Side-chain swaps in a minibinder against a riboflavin pathway enzyme

The surface this binder covers is made mostly of loops, with exposed aromatic rings, accessible backbone groups and a recess lined by both polar and hydrophobic side chains. It belongs to diaminohydroxyphosphoribosylaminopyrimidine deaminase/5-amino-6-(5-phosphoribosylamino)uracil reductase. All structures and binding effects here are model predictions, and experiments might show something different.

Target sequence: MIDQRMVDRRWLQAAIDMSRLCPATVTAYAVGAIVVDRDGTELARGYSRETGPFLHAEQQALAKLDGIPPDLSGATMYSSLEPCTTRGSFHRTCTELIVEARIRRVVVAMREPPVFADCVGIELLGKAGIEVTVLPEFAGQVKAINAAVIATAPGARAPSTG

Starting binder, 92 residues: GNKEQMLKLLSILAEKLEDLKARGVEVSENVEVVVAANGKVYVRIASDDPEDDIEIEGDANLDSEEVKEFYKSISELYKEIKGKPAKIVPPR

Co-folded model of the target and the binder:
């Protein structure tokens, strides 16, 4: 019998690996997202800015499911970073899209660092009845991938000079 | 240069914010900025009506220090027009 934790770790690693495909920038997170059905079959994947400068990974992955399948109640979304709850480029946040898709469970590597506007995606997903699992042993990879955007953010601390 | 493009974008942003304010259209305080690898800078702010969303772009490849300056300039401009500071939010 396959251990759910072992399955989650493999898919989350795949989402993180996918985030490495994102074009480099100092203004936006590099995120990978993968939707997996209850039987362990990948349904879709997406990564930040895959098809446009403001497209989020979760949005891209969900868009690829249009018309296939209509019931995601047993599906898990793996995302390298906490889904957004604030957005200036689209009227629906990734957290709202996940809730509207009726995804059962979300697995993430880390919370969004508090260097931009506050993000409460884990909290809002939980209030909507979606199970959220955080695998913090993967956070170091996500921080390394996103070091430039974190350091450039408006809330970033000035680097030590000595 | 990059400074000229940033000033152009700020001028366009000011015009759009003033127009929406004069028409009583509410806009989000969340501002997204993307410096894309294709040599473009994008700024987006959602409004109450999708047809009034602010979407502007310019030709510049800003470095980290220029981005920090741009964030500050956007926040100051937004505060001057709307009476409260903008929140810079990351695309992803």
């Amino acid at each position: 019998m396959i251990d759910q934790r072992m399955v989650d770790r493999r898919w989350l690693q795949a989402a993180i690996d996918m985030s490495r495909l994102c074009p480099a920038t100092v203004t936006a997170y590099a995120v990978g997202a993968i939707v997996v059905d209850r039987d362990g079959t990948e349904l879709a994947r997406g990564y930040s800015r895959e098809t446009g400068p403001f497209l989020h990974a979760e949005q891209q992955a969900l868009a690829k499911l249009d018309g296939i399948p209509p019931d995601l109640s047993g599906a898990t979304m793996y995302s390298s970073l906490e889904p957004c709850t604030t957005r200036g480029s689209f009227h629906r946040t990734c957290t709202e899209l996940i809730v509207e898709a009726r995804i059962r469970r979300v697995v993430v590597a880390m919370r969004e660092p508090p260097v931009f506007a506050d993000c409460v995606g884990i909290e809002l997903l939980g209030k909507a009845g979606i199970e959220v699992t955080v695998l913090p042993e993967f956070a170091g990879q996500v921080k390394a991938i996103n070091a430039a955007v974190i350091a450039t953010a408006p809330g970033a601390r000035a680097p030590s000079t000595g | 240069g990059n400074k000229e493009q940033m000033l152009k974008l700020l001028s366009i942003l000011a015009e759009k914010l003033e127009d929406l304010k004069a028409r009583g259209v509410e806009v989000s305080e969340n501002v997204e900025v993307v410096v894309a690898a294709n040599g473009k800078v994008y700024v987006r702010i959602a409004s109450d009506d999708p047809e009034d969303d602010i979407e502007i772009e310019g030709d510049a490849n800003l470095d980290s220090e220029e981005v920090k300056e741009f964030y500050k300039s956007i926040s100051e401009l937004y505060k001057e027009i709307k009476g409260k500071p903008a929140k810079i939010v990351p695309p992803r």

Each mutant is made from, and compared with, the current lead, which at first is the starting design. Swaps are always in the binder.

What happens when Ile88, in the binder's C-terminal tail, changes to Thr?

Result: The mutant is predicted to bind worse. Ile88 rests against target Phe116 and Pro154 and forms a backbone hydrogen bond with target Ala117, whereas Thr only grazes these residues. A smaller, more polar side chain probably holds the tail less well on this hydrophobic patch.

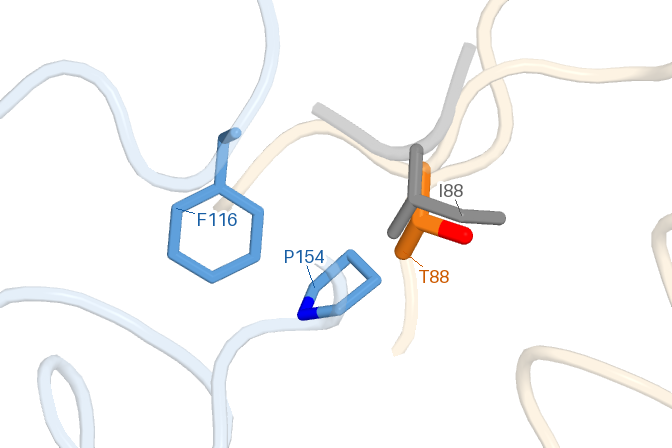
Ile88 to Thr beside target Phe116 and Pro154, with the old side chain in gray, the new one in orange and target residues in blue. Only one of the repeated predictions is pictured each time, with dashes for its possible hydrogen bonds; only those that persist from model to model count as bonds in the text.

How does Val35 to Arg, in the first strand, fare?

Result: Predicted affinity is lower. The backbone still hydrogen-bonds to target Thr25 and Thr27, but the packing against Thr27 disappears. Compact, branched Val seems to fit here better than long, flexible Arg.

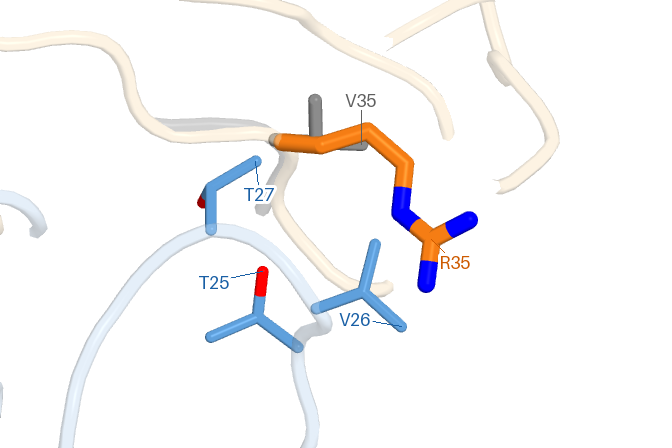
Val35 to Arg, with target Thr25, Val26 and Thr27.

What does Pro90 to Ala do in the tail?

Result: The swap is predicted to stabilize the complex, and this mutant becomes the current lead. Ala sits against target Tyr29 and Phe116 just as Pro did, while the backbone of binder Arg92 gains a hydrogen bond to target Ser48. Removing the proline ring may let the end of the tail settle more comfortably.

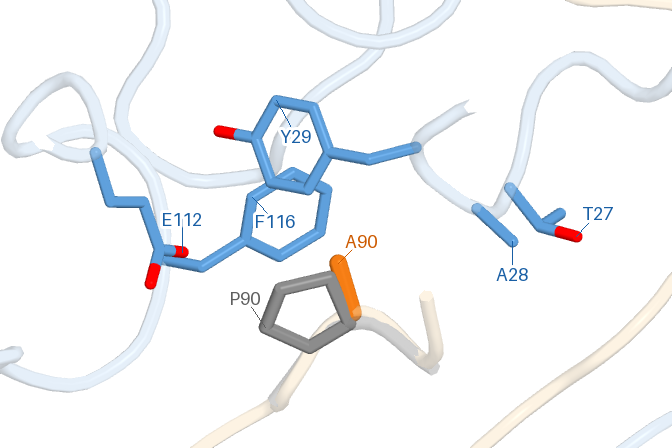
Pro90 to Ala, with nearby target residues including Tyr29 and Phe116.

What about Val34 to Ser in the first strand, together with Arg92 to Gln at the tail's tip?

Result: The pair is favored by the calculation, and both swaps join Ala90 in the current lead. Ser34 gives up Val's packing against target Pro53 and Phe54. Gln92 loses Arg's salt bridge to target Glu112, but its side chain hydrogen-bonds to Ser48, His56, Glu58 and the backbone of Ala57 in the target's recess. An amide both donates and accepts hydrogen bonds, which may suit this site, though the two swaps' contributions cannot be separated here.

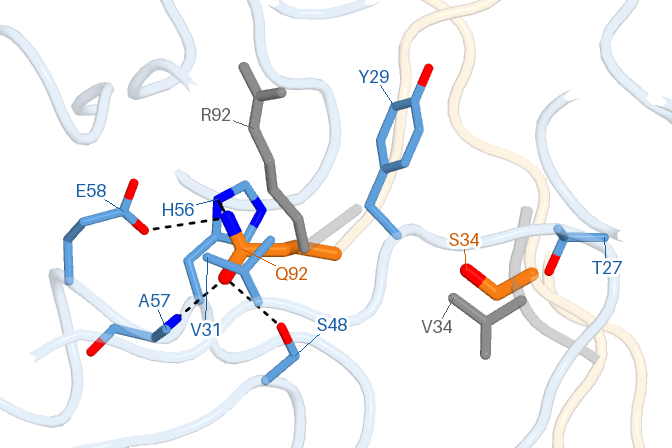
Arg92 to Gln and Val34 to Ser, with target residues including Thr27, Ser48, His56 and Glu58.

How does the complex respond to Ala37 to Lys, in a binder loop?

Result: This mutant is expected to be a weaker binder. Ala hardly reaches target Ala24, while Lys lies against target Pro23. Elsewhere, packing on target Pro53 and Phe54 increases, but binder Ser64 loses its hydrogen bond to target Thr152. These mixed changes do not clearly explain the outcome.

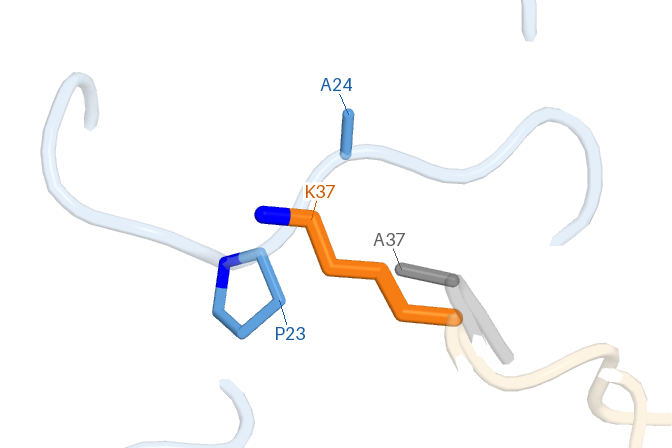
Ala37 to Lys near target Pro23 and Ala24.

What if Glu32 to Asn, in the first strand, is combined with Ala37 to Ser?

Result: Predicted affinity is much lower. Glu32 hydrogen-bonds to the side chain and backbone of target Ser89, and Asn loses those bonds, lying against target Phe54 and Gly88. Ser37, like Ala, only brushes target Ala24, and the tail sheds some packing. The contacts point toward position 32, but the pair does not isolate it.

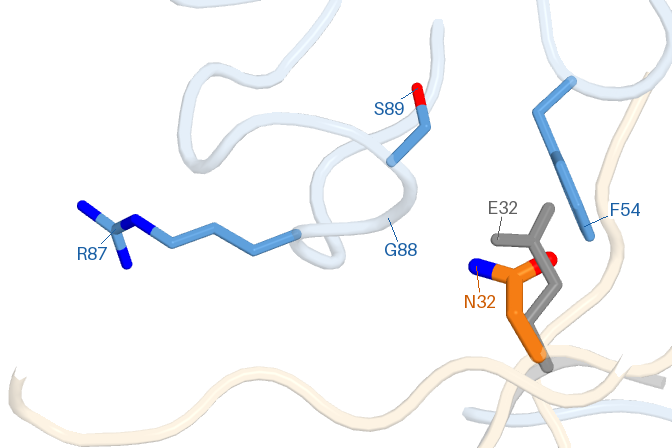
Glu32 to Asn, with target Phe54, Arg87, Gly88 and Ser89.

And Glu32 to Arg on its own?

Result: The swap is predicted to destabilize the complex greatly. Arg leans on target Phe54 and leaves Gly88 and Ser89 behind. Both replacements at this position lose the bonds to Ser89, suggesting that Glu's carboxylate has the reach and hydrogen-bond acceptors that this target loop needs.

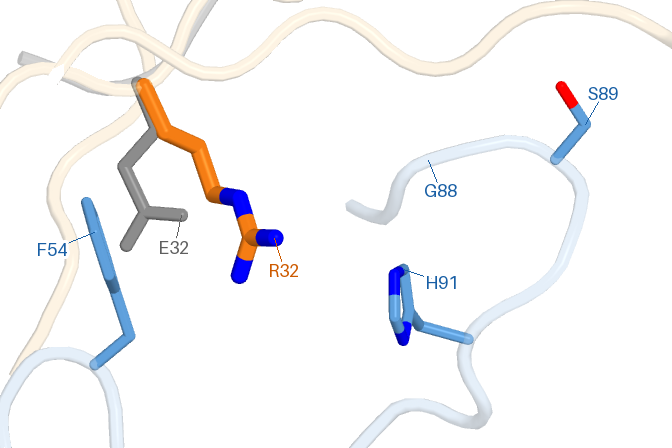
Glu32 to Arg, with target Phe54, Gly88, Ser89 and His91.

What comes of Asp53 to Ala in a loop, plus Tyr71 to His in the second helix?

Result: The mutant is disfavored by the calculation. Ala cannot make Asp's hydrogen bond to target His91. His71 still touches target Pro154 but no longer covers Thr152 and Ala153 as the larger Tyr did. Either loss, or both, could be responsible.

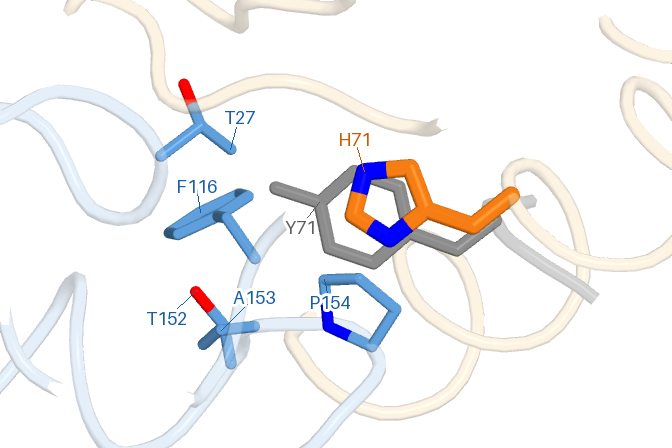
Tyr71 to His, with target residues including Thr152, Ala153 and Pro154.

What is the effect of Ala46 to Glu, in the loop after the second strand?

Result: The mutant is predicted to bind far worse. Glu46 keeps Ala's contact with target His91 and adds hydrogen bonds to that residue's backbone and to target Ser89. Binder Glu32, however, loses its own hold on Ser89. The two carboxylates may repel each other and compete for the same partner.

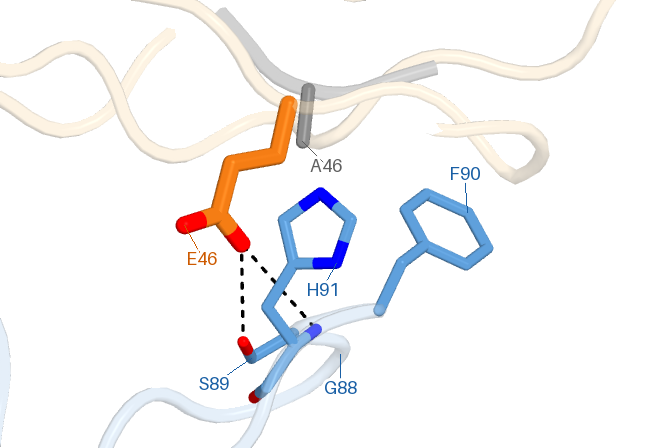
Ala46 to Glu beside target Gly88, Ser89, Phe90 and His91.

How does Ser64 to Tyr, in the second helix, turn out?

Result: It is strongly disfavored by the calculation. Ser hydrogen-bonds to target Thr152. Tyr lies against target Ala151 and Thr152 without that bond, and binder Val67 loses touch with Thr152. The ring probably takes up too much room for the helix to sit as before.

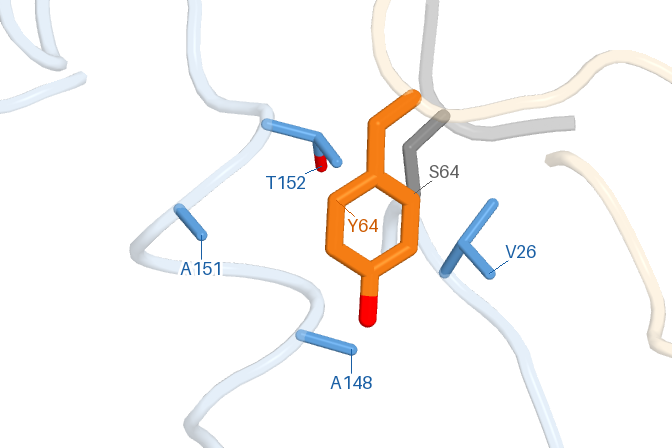
Ser64 to Tyr, with target Val26, Ala148, Ala151 and Thr152.

What happens with Ser64 to Asp alongside Gln92 to Arg?

Result: This mutant is expected to be a much weaker binder. Asp64 loses the hydrogen bond to target Thr152 and makes only glancing contact. Arg92 recovers the salt bridge to target Glu112 but gives up Gln's side-chain bonds to target Ser48, His56 and Glu58. The cost cannot be assigned to either swap alone.

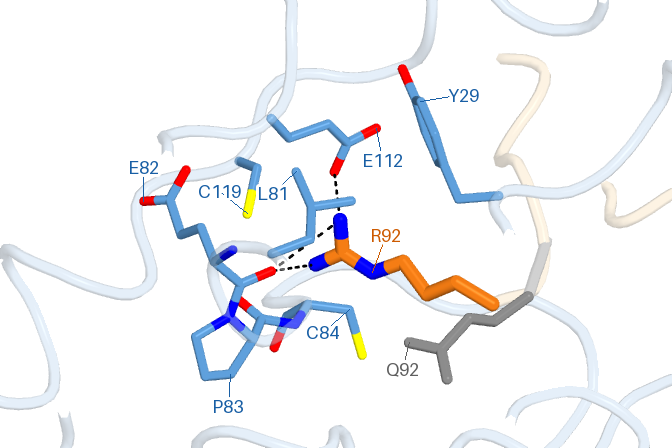
Gln92 to Arg, with target residues including Tyr29, Leu81, Cys84 and Glu112.

What about Ser47 to Leu, in a loop, together with Ser64 to Trp?

Result: Predicted affinity is far lower. Position 47 stays at the fringe, skimming target Phe90 instead of His91. Trp64 contacts target Thr152 and Ala153 and bonds to the Thr152 backbone, but the binder shifts on the target, and its Val67 again leaves Thr152. Crowding at position 64 would fit the Tyr mutant too, although Leu47 may contribute.

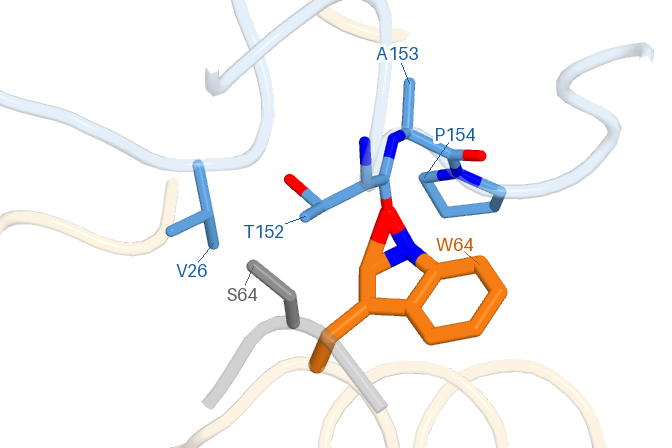
Ser64 to Trp, with target Val26, Thr152, Ala153 and Pro154.

What does Ala46 to Ile do?

Result: The mutant is predicted to bind better and becomes the current lead. Where Ala met only target His91, Ile also reaches Gly88 and Phe90. Unlike Glu at this position, it leaves binder Glu32 bonded to target Ser89, so the likely benefit is extra nonpolar packing without competition.

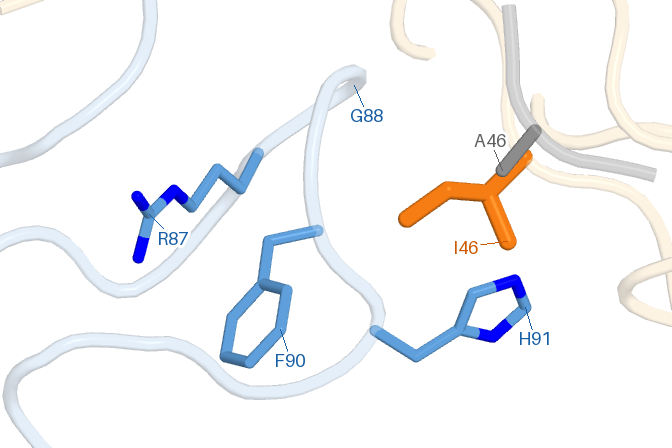
Ala46 to Ile beside target Arg87, Gly88, Phe90 and His91.

How does Gln92 to Leu fare at the tail's tip?

Result: The swap is predicted to destabilize the complex severely. Leu nestles against target Tyr29, His56 and Cys84, and its backbone bonds to target Ser48 and His56, but its side chain cannot reproduce Gln's hydrogen bonds. The two residues are similar in size, so the missing amide is the probable cause.

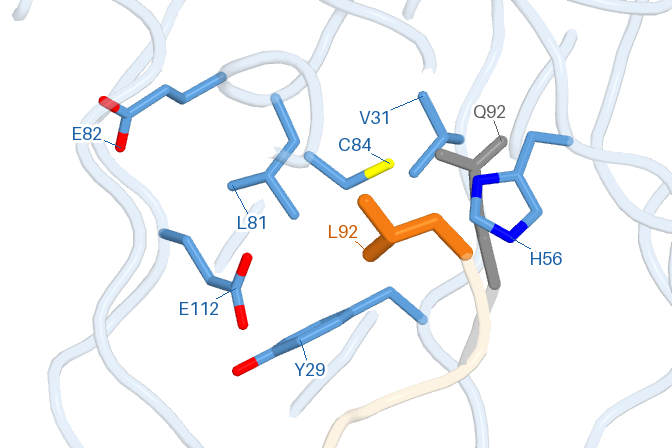
Gln92 to Leu, with target residues including Tyr29, Val31, His56 and Cys84.

What follows from Ala90 to Val in the tail?

Result: The mutant is predicted to bind much worse. Val keeps the contacts with target Tyr29 and Phe116 and adds Ala153. Meanwhile, binder Ile88 comes off target Phe116, binder Ile46 leaves target Gly88, and binder Ser64 loses its hydrogen bond. With Ala favored over both Pro and Val, this spot seems best suited to a small side chain.

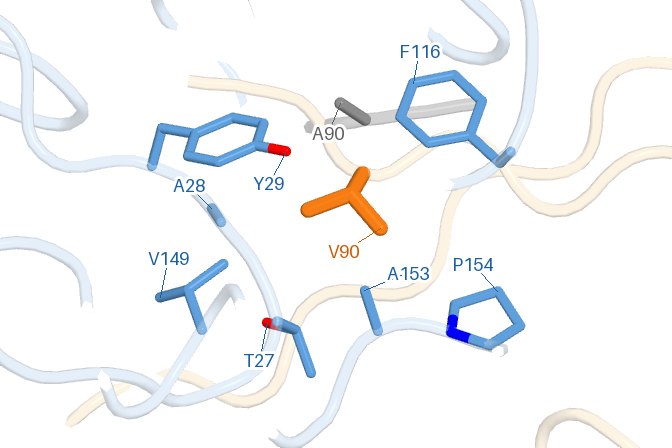
Ala90 to Val, with target residues including Tyr29, Phe116 and Ala153.

The best design overall carries Val34 to Ser, Ala46 to Ile, Pro90 to Ala and Arg92 to Gln. It is predicted to bind far better than the starting design, and its interface is modelled with confidence.

Final sequence: GNKEQMLKLLSILAEKLEDLKARGVEVSENVEVSVAANGKVYVRIISDDPEDDIEIEGDANLDSEEVKEFYKSISELYKEIKGKPAKIVAPQ

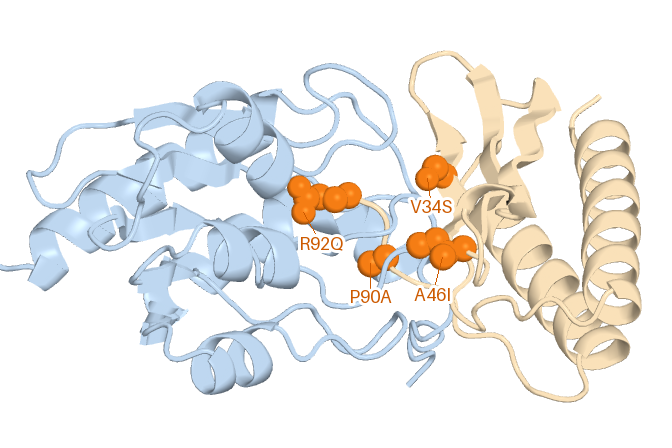
The whole final complex, with the target in pale blue, the binder in pale orange and the side chains that differ from the start as orange spheres.

For this target, the predictions favor a closely fitted binder tail: hydrophobic Ile88 on target Phe116 and Pro154, small Ala90 against target Tyr29 and Phe116, and the Gln92 amide among target Ser48, His56 and Glu58. Along the target loop from Gly88 to His91, they favor binder Glu32 as a hydrogen-bond acceptor with nonpolar Ile46 nearby. Compact binder Val35 suits target Thr27, and small, polar binder Ser64 suits target Thr152. Keeping binder Asp53 and Tyr71 is also favored, though they are tested only together, and Ser34 is never tested alone.

In the binder, the predictions disfavor bulk at positions 64 and 90, Thr at 88, long cationic side chains at 32, 35 and 37, a competing acid at 46 and nonpolar Leu at 92. A new contact tends to raise predicted affinity when it leaves the existing hydrogen bonds and packing in place.